Designing a minibinder against a DUF1330 protein

An arginine sits in a loop beside a patch of phenylalanines and alanines on the target, a DUF1330 domain-containing protein from Pseudomonadota. Its side chain offers a partner both a positive charge and a long, nonpolar stem.

The target sequence: MVTTPAPSWAGEAKPAAYAIVELDVRQPQDFAREFFPRVAEVFAKAGGTFLARPGAPTAVDGTPPGRVAVIRFDTREIAVATFASDAYREARKIGDRYADFRIFIVEGQVP

The starting minibinder, 90 residues long: MTLRELLREVAQHPKALRILGQILAFLGFFIPDDNPKLQRFEEIISNGRLSEEDKREIIQLIVDLAEEIGEEDGRALFRFIERLMERVSQ

Folding the sequences together gives this model.
Amino acid sequence: MVTTPAPSWAGEAKPAAYAIVELDVRQPQDFAREFFPRVAEVFAKAGGTFLARPGAPTAVDGTPPGRVAVIRFDTREIAVATFASDAYREARKIGDRYADFRIFIVEGQVP
Amino acid sequence: MTLRELLREVAQHPKALRILGQILAFLGFFIPDDNPKLQRFEEIISNGRLSEEDKREIIQLIVDLAEEIGEEDGRALFRFIERLMERVSQ
């Protein structure tokens, strides 16, 4: 056999999705104490993992936000559902006191 | 229970890498990104697995970082880790 076909399970893989979280945190200590534990729980329950923790980006062009996080989810549907969830929305009421958010989701390529 | 004892429980947990990633993210709000202990912590967990030597080193890194952020913020870190561990026990 010159080539081996991919295993049957590989042909049904969905691409991962990445939430890009741009933050400008006005009150970092309060943000970390009051908001972050709640949202960390929401992400963990959804299987979300930090590929980049909320930190200062390196600017290439333009003015970046103060912090950027990248969170991987198994699928776009899971990522969208996570940010639409009541648990996330309740946590954001607290988070909005301490930071400005801009969040969007991009789908990766199929591995 | 001490922070070190709690971190030993974290390190033995099946979801250790995920929990440690959350701890790293929490600390990043208090510690500058160029802090060498924070960078080393991130490097260790990026390998995707923890040897026994890695566990010992990462526990000491977190203990040292908790001291650097001061008593009040160190207690907040401790409560955060407790919350994480309670959730995964359910």
């Amino acid at each position: 056999m010159v080539t081996t076909p991919a295993p049957s399970w590989a042909g049904e893989a969905k691409p991962a999705a990445y939430a890009i979280v741009e933050l400008d945190v006005r009150q970092p200590q309060d943000f970390a104490r009051e908001f972050f534990p709640r949202v960390a729980e929401v992400f963990a329950k959804a299987g979300g993992t930090f590929l980049a923790r909320p930190g200062a980006p390196t600017a290439v062009d333009g003015t970046p936000p103060g912090r950027v996080a990248v969170i991987r989810f198994d699928t776009r549907e899971i990522a969208v559902a996570t940010f639409a969830s009541d648990a996330y929305r309740e946590a954001r009421k607290i988070g909005d006191r301490y930071a400005d958010f801009r969040i969007f989701i991009v789908e990766g390529q199929v591995p | 229970m001490t922070l070190r004892e709690l971190l030993r429980e974290v390190a033995q947990h099946p979801k250790a890498l995920r929990i440690l990633g959350q701890i790293l993210a929490f600390l990043g709000f208090f510690i500058p990104d160029d802090n060498p202990k924070l960078q080393r912590f991130e490097e260790i967990i990026s390998n995707g697995r923890l040897s026994e030597e890695d566990k010992r080193e990462i526990i000491q890194l977190i203990v040292d970082l908790a001291e650097e952020i001061g008593e009040e913020d160190g207690r907040a870190l401790f409560r955060f880790i407790e919350r994480l561990m309670e959730r995964v026990s359910q």

All structures and outcomes here were computed rather than measured, so they are plausible predictions that remain untested.

In the starting design, the binder's second helix lay across target A32, F36, A40 and F50. Binder L24, D33, L38 and E42 gathered around the loop arginine, target R53, while the fifth helix ran along the target from Q29 to K45. Each trial mutated the binder, beginning from the best design so far.

In trial 1, G28->Q ranked far lower than the start and was dropped. The glycine backbone had hydrogen-bonded to target R67, whereas glutamine only grazed R53 and R67. Binder D33 also lost its salt bridge to target R53, suggesting that a long side chain disturbed this close approach.

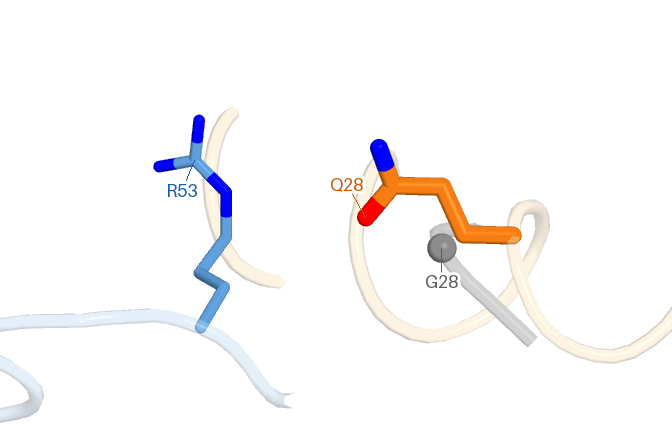
G28->Q near target R53, with the old side chain gray, the new one orange and target residues blue. Only one of the repeated predictions is pictured each time, with dashes for its possible hydrogen bonds; the text follows the consensus of the predictions, so the two can differ.

Trial 2, A25->L, underperformed heavily in silico and was discarded. Leucine kept alanine's contacts with target F36 and F50 and added P54, but binder F80 lost touch with target A40. The extra bulk may have wedged the surfaces apart.

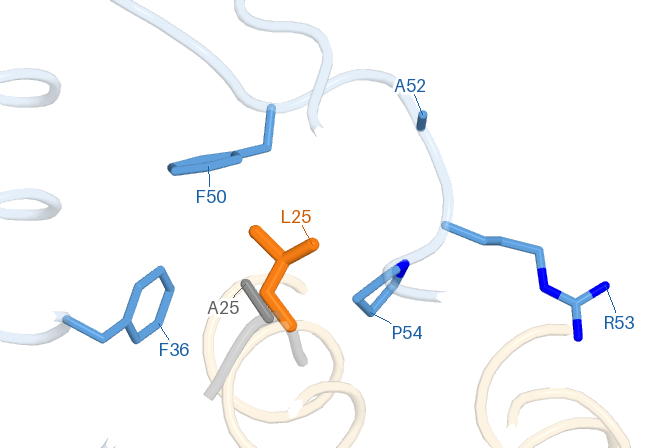
A25->L among target F36, F50, R53 and P54.

F30->N, in trial 3, left the ranking about the same and was not kept. The ring had rested against target Q29 and A32. Asparagine gave up A32 but hydrogen-bonded to the Q29 backbone, apparently an even trade.

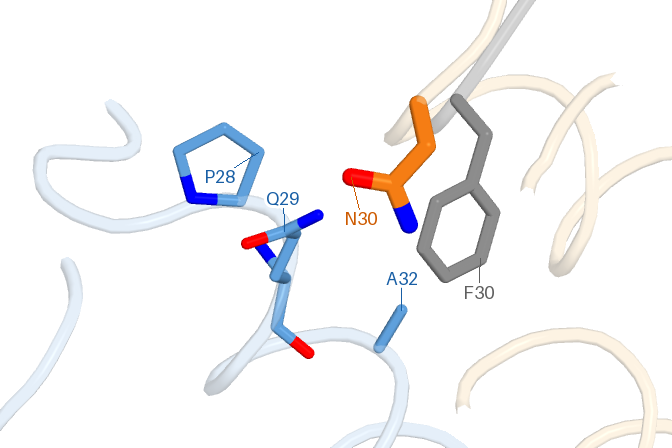
F30->N beside target P28, Q29 and A32.

Trial 4 combined F30->W + E42->Q, which was far inferior by the score and was dropped. Tryptophan added target R33 to the old ring's contacts, while glutamine reduced the salt bridge with target R53 to a hydrogen bond. Either the larger ring or the lost charge could have been responsible.

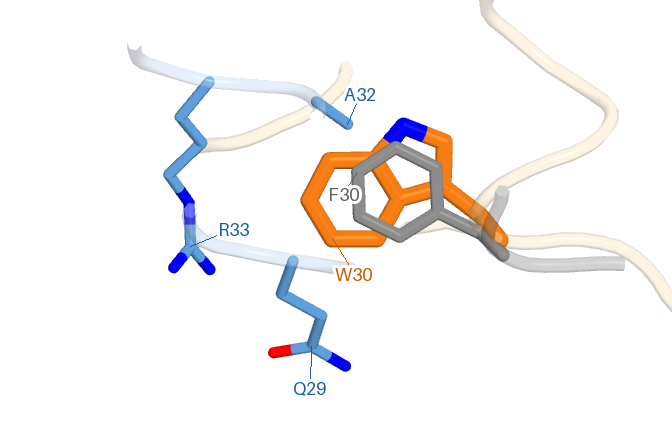
F30->W beside target Q29, A32 and R33.

In trial 5, R83->D was computed to be neutral, so arginine stayed. It had formed a salt bridge with target E41 while lying near the positive target R38. Aspartate made no lasting contact, perhaps removing an attraction and a repulsion together.

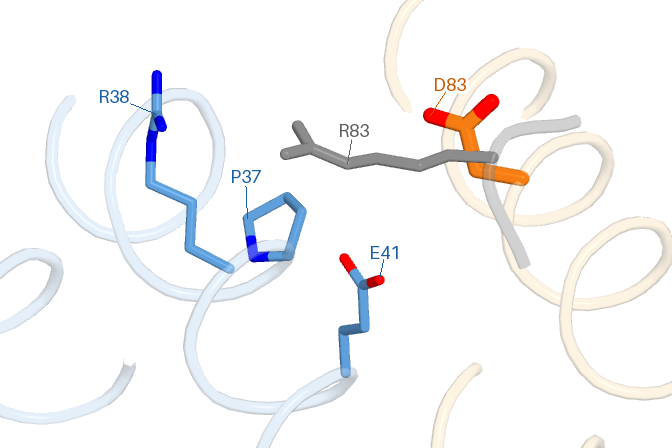
R83->D near target P37, R38 and E41.

L24->Q + E42->K, trial 6, ranked much lower and was discarded. Leucine had leaned on target R53 and glutamate had paired with its charge, but neither replacement held on to the target. Binder D33 lost its bridge to R53 as well. Disruption around that arginine is a likely cause, though the mutations' shares cannot be separated.

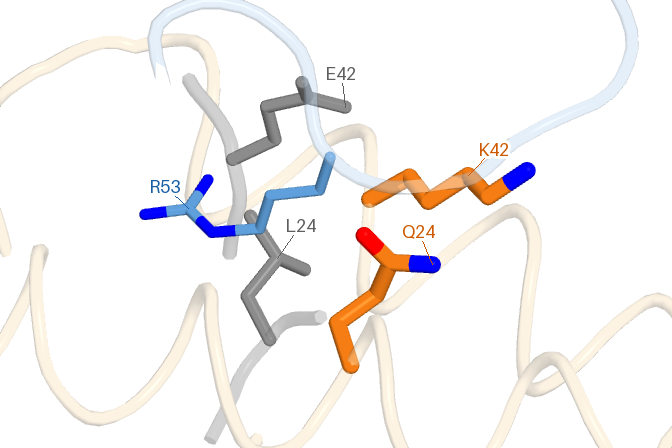
L24->Q + E42->K around target R53.

In trial 7, A76->R ranked far higher and became the best design so far. Alanine had scarcely reached target R33, whereas arginine lay against it. New contacts also joined binder F26 to target P37, binder F29 to target P28, and binder R83 to target E41. Arginines can stack, but their like charges repel, so the contacts do not fully explain so large a gain.

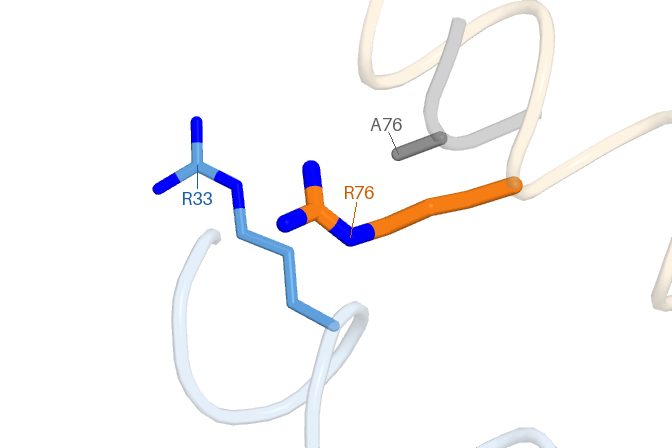
A76->R beside target R33.

Trial 8, F29->I, was computed to be strongly unfavorable and was dropped. Phenylalanine had nestled among target P28, F31, A32, F36, P54 and R67. The isoleucine variant could not be placed reliably on the target, leaving no new contacts to interpret.

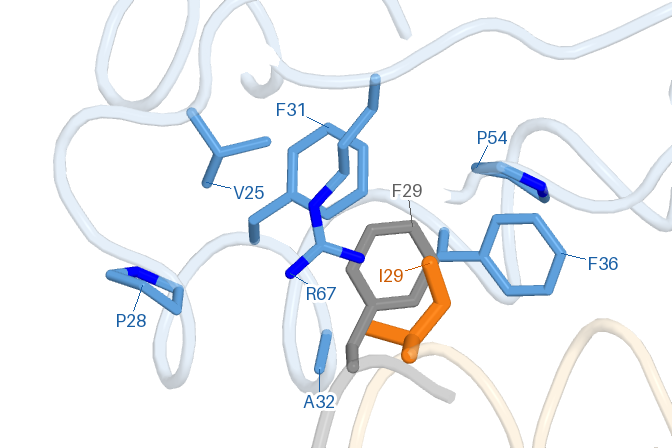
F29->I among target F31, A32, F36, P54 and R67.

R87->I, in trial 9, outperformed the best design so far in silico and was carried forward. Arginine had formed a salt bridge with target E41, while isoleucine touched E41, A44 and K45. A nonpolar side chain probably suited the alanine and the carbon stems of its charged neighbors.

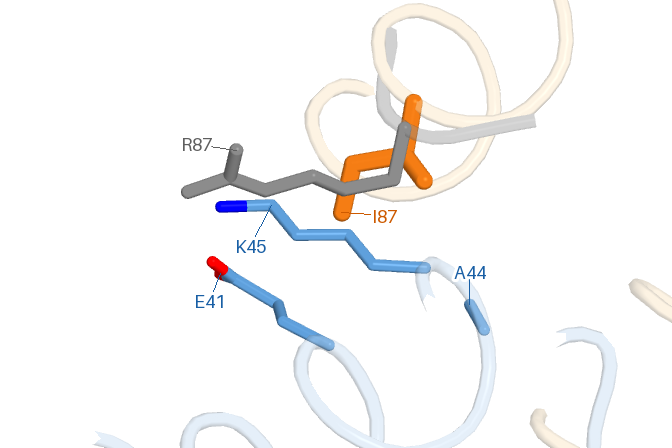
R87->I beside target E41, A44 and K45.

Trial 10, A25->D, was much inferior by the score and was not kept. Aspartate gained a salt bridge to target R53 but lost alanine's contact with target F50. Hydrogen bonds from binder Q22 to target A40 and from binder G28 to target R67 also disappeared. Together with the leucine result, this suggests that position 25 needed a small, nonpolar residue.

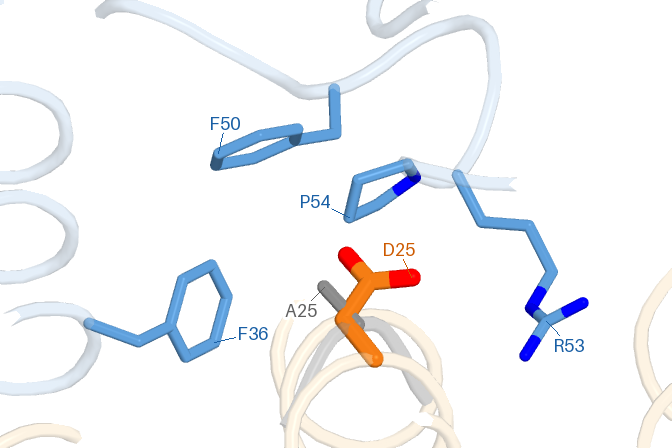
A25->D among target F36, F50, R53 and P54.

In trial 11, Q22->F + G28->S was superior by the score, and both mutations joined the best design so far. Glutamine had touched target A40 and F50, with a hydrogen bond to the A40 backbone. Phenylalanine gave up that bond but extended the contact to target F43, A44 and G48, a largely nonpolar surface. Serine kept glycine's backbone bond to target R67, hydrogen-bonded to R53 and touched P54. Both changes look useful, but neither was tested alone.

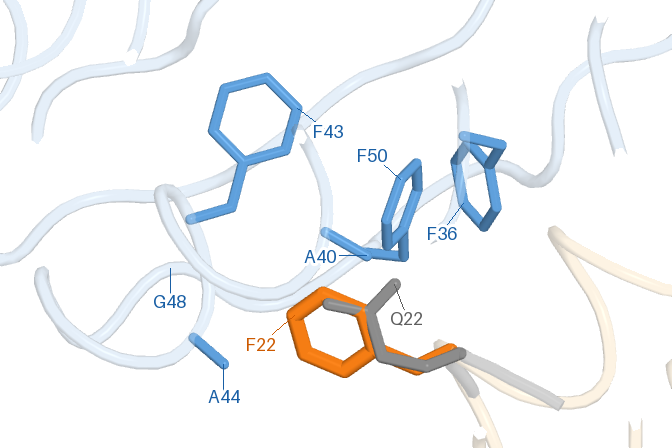
Q22->F among target A40, F43, A44, G48 and F50.

F29->E, trial 12, ranked about level and was not adopted. Glutamate lost the contact that the ring now made with target L23, but still touched F31, A32, F36 and P54. A new salt bridge to target R67 may have offset the smaller nonpolar surface.

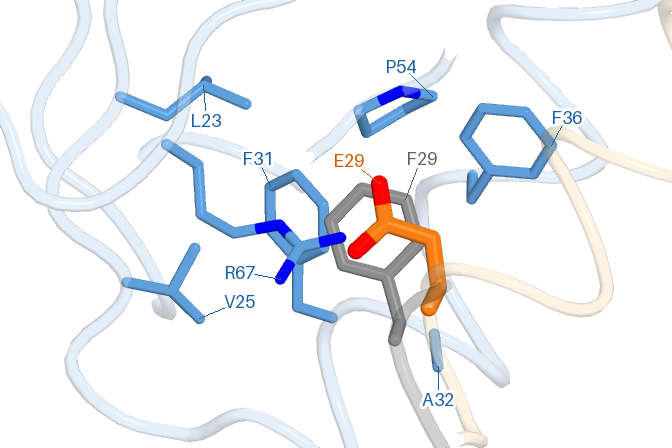
F29->E among target L23, F31, A32, F36, P54 and R67.

In trial 13, I87->A made little difference in silico, and isoleucine stayed. Of target E41, A44 and K45, alanine reached only K45. The earlier gain here may therefore have owed more to removing arginine than to isoleucine's wider contact.

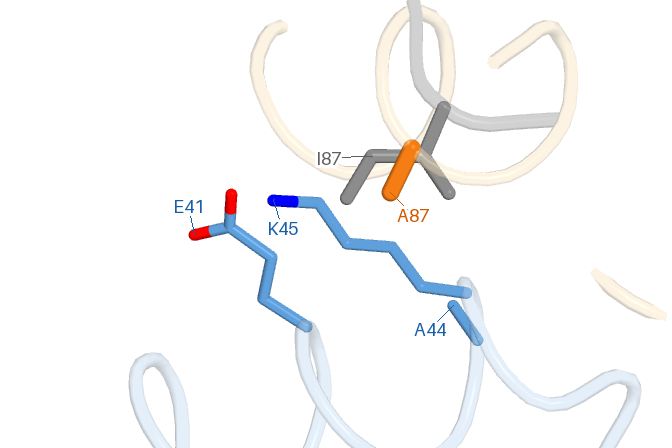
I87->A beside target E41, A44 and K45.

Trial 14, F29->T, was comparable by the score and was not kept. Threonine retained target F31, A32 and F36 but lost L23, P54 and R67. Since threonine branches much as isoleucine does, shape alone does not explain trial 8. The mutations adopted in between may have made this position more forgiving.

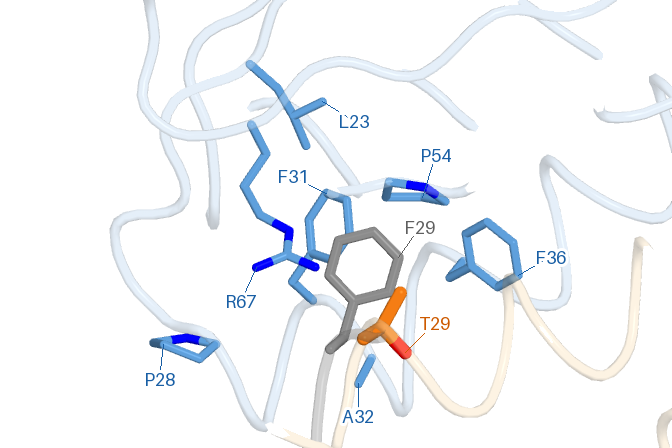
F29->T among target L23, F31, A32, F36, P54 and R67.

With F29->Y in trial 15, the ranking hardly moved, and phenylalanine remained. Tyrosine touched the same target residues, and its hydroxyl added no hydrogen bond across the interface.

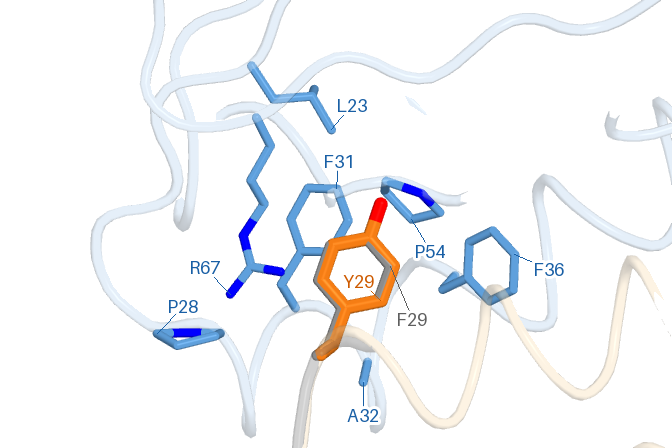
F29->Y among target L23, F31, A32, F36, P54 and R67.

Trial 16, F22->I + D33->W, underperformed by a wide margin in silico and was discarded. Isoleucine touched target F36 and F50 but left the surface from A40 to G48 that the ring had covered. Tryptophan met target P54, giving up aspartate's salt bridge to R53 and hydrogen bond to the A56 backbone. Either loss, or both, could account for the fall.

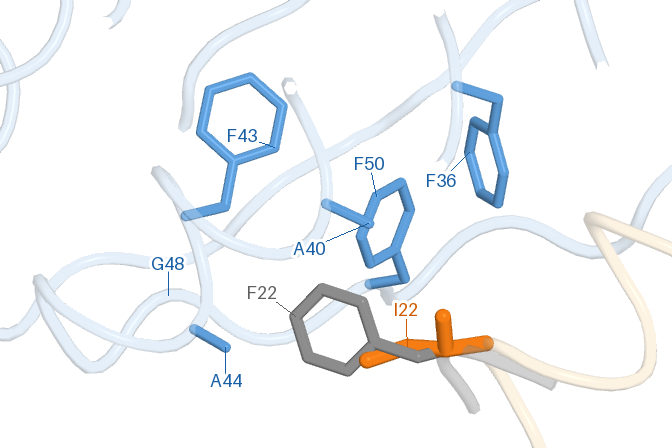
F22->I among target F36, A40, F43, A44, G48 and F50.

In trial 17, F22->Y was computed to be neutral and was not adopted. Tyrosine kept the ring's contacts and hydrogen-bonded to the backbone of target A44 and G48. Binder R18 lost its bonds to those same residues, so one donor seems simply to have replaced another.

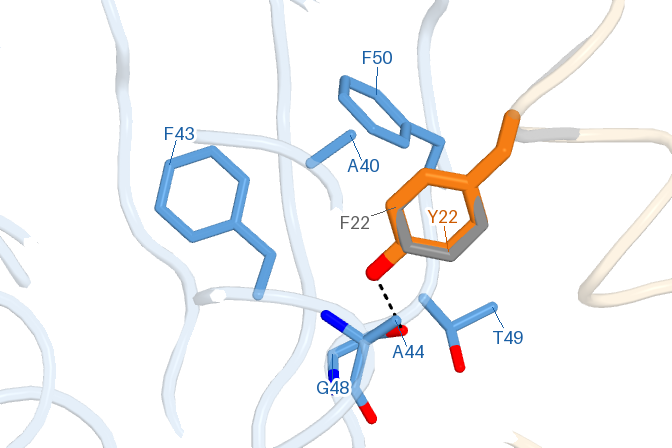
F22->Y among target A40, F43, A44, G48 and F50.

I59->M, trial 18, ranked about the same and was set aside. Neither side chain at this position in the binder's fourth helix engaged the target consistently.

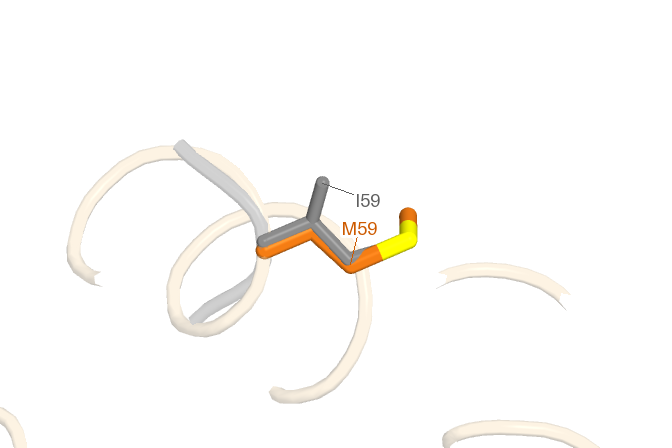
I59->M, with no target residue close enough to be drawn.

In trial 19, R18->E was roughly equivalent by the score, so arginine stayed. From the second helix, it had hydrogen-bonded to the backbone of target A44 and G48 and touched G47 and T49. Glutamate kept only T49, suggesting that those bonds contributed little overall.

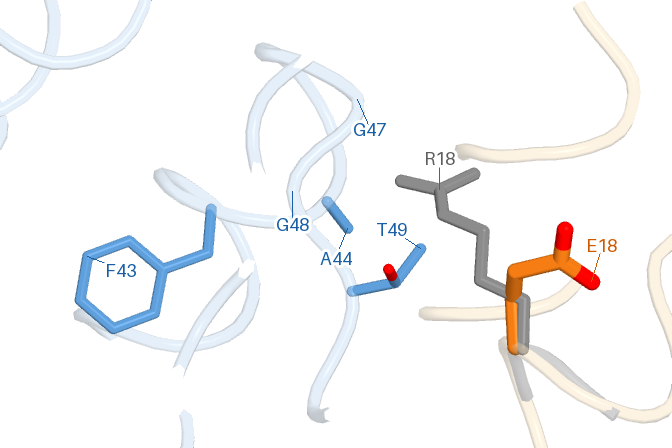
R18->E near target A44, G47, G48 and T49.

The best design overall carried Q22->F + G28->S + A76->R + R87->I. It ranked far higher than the start, and its interface was predicted with confidence.

Its sequence: MTLRELLREVAQHPKALRILGFILAFLSFFIPDDNPKLQRFEEIISNGRLSEEDKREIIQLIVDLAEEIGEEDGRRLFRFIERLMEIVSQ

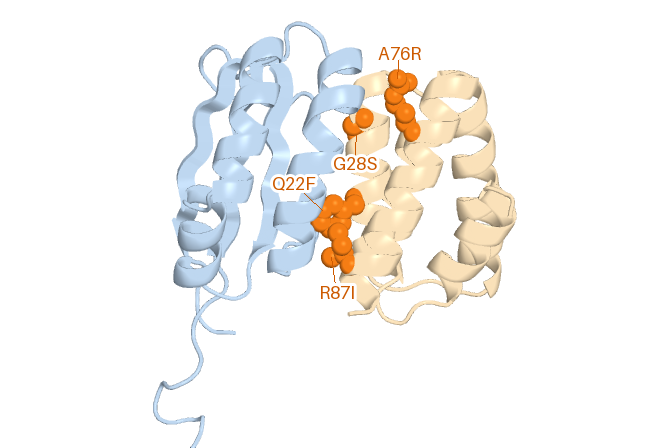
The whole final complex, with the target pale blue, the binder pale orange and side chains that differ from the start as orange spheres.

Against this target, the predictions favor a helix fitted closely over target F36, A40 and F50. On the binder, that means alanine at 25, a small residue such as serine or glycine at 28, and probably an aromatic ring at 22. They also favor keeping binder L24 and the acidic D33 and E42 around target R53, although that evidence came from paired mutations. Along the fifth helix, they favor arginine at 76 and isoleucine or alanine at 87.

Binder positions 18, 30, 59 and 83 each tolerated a substitution, and 29 accepted tyrosine, glutamate or threonine in the final background, though isoleucine fared poorly earlier. The predictions argue chiefly against bulk or negative charge at 25, a long side chain at 28, and changes that strip target R53 of its acidic partners.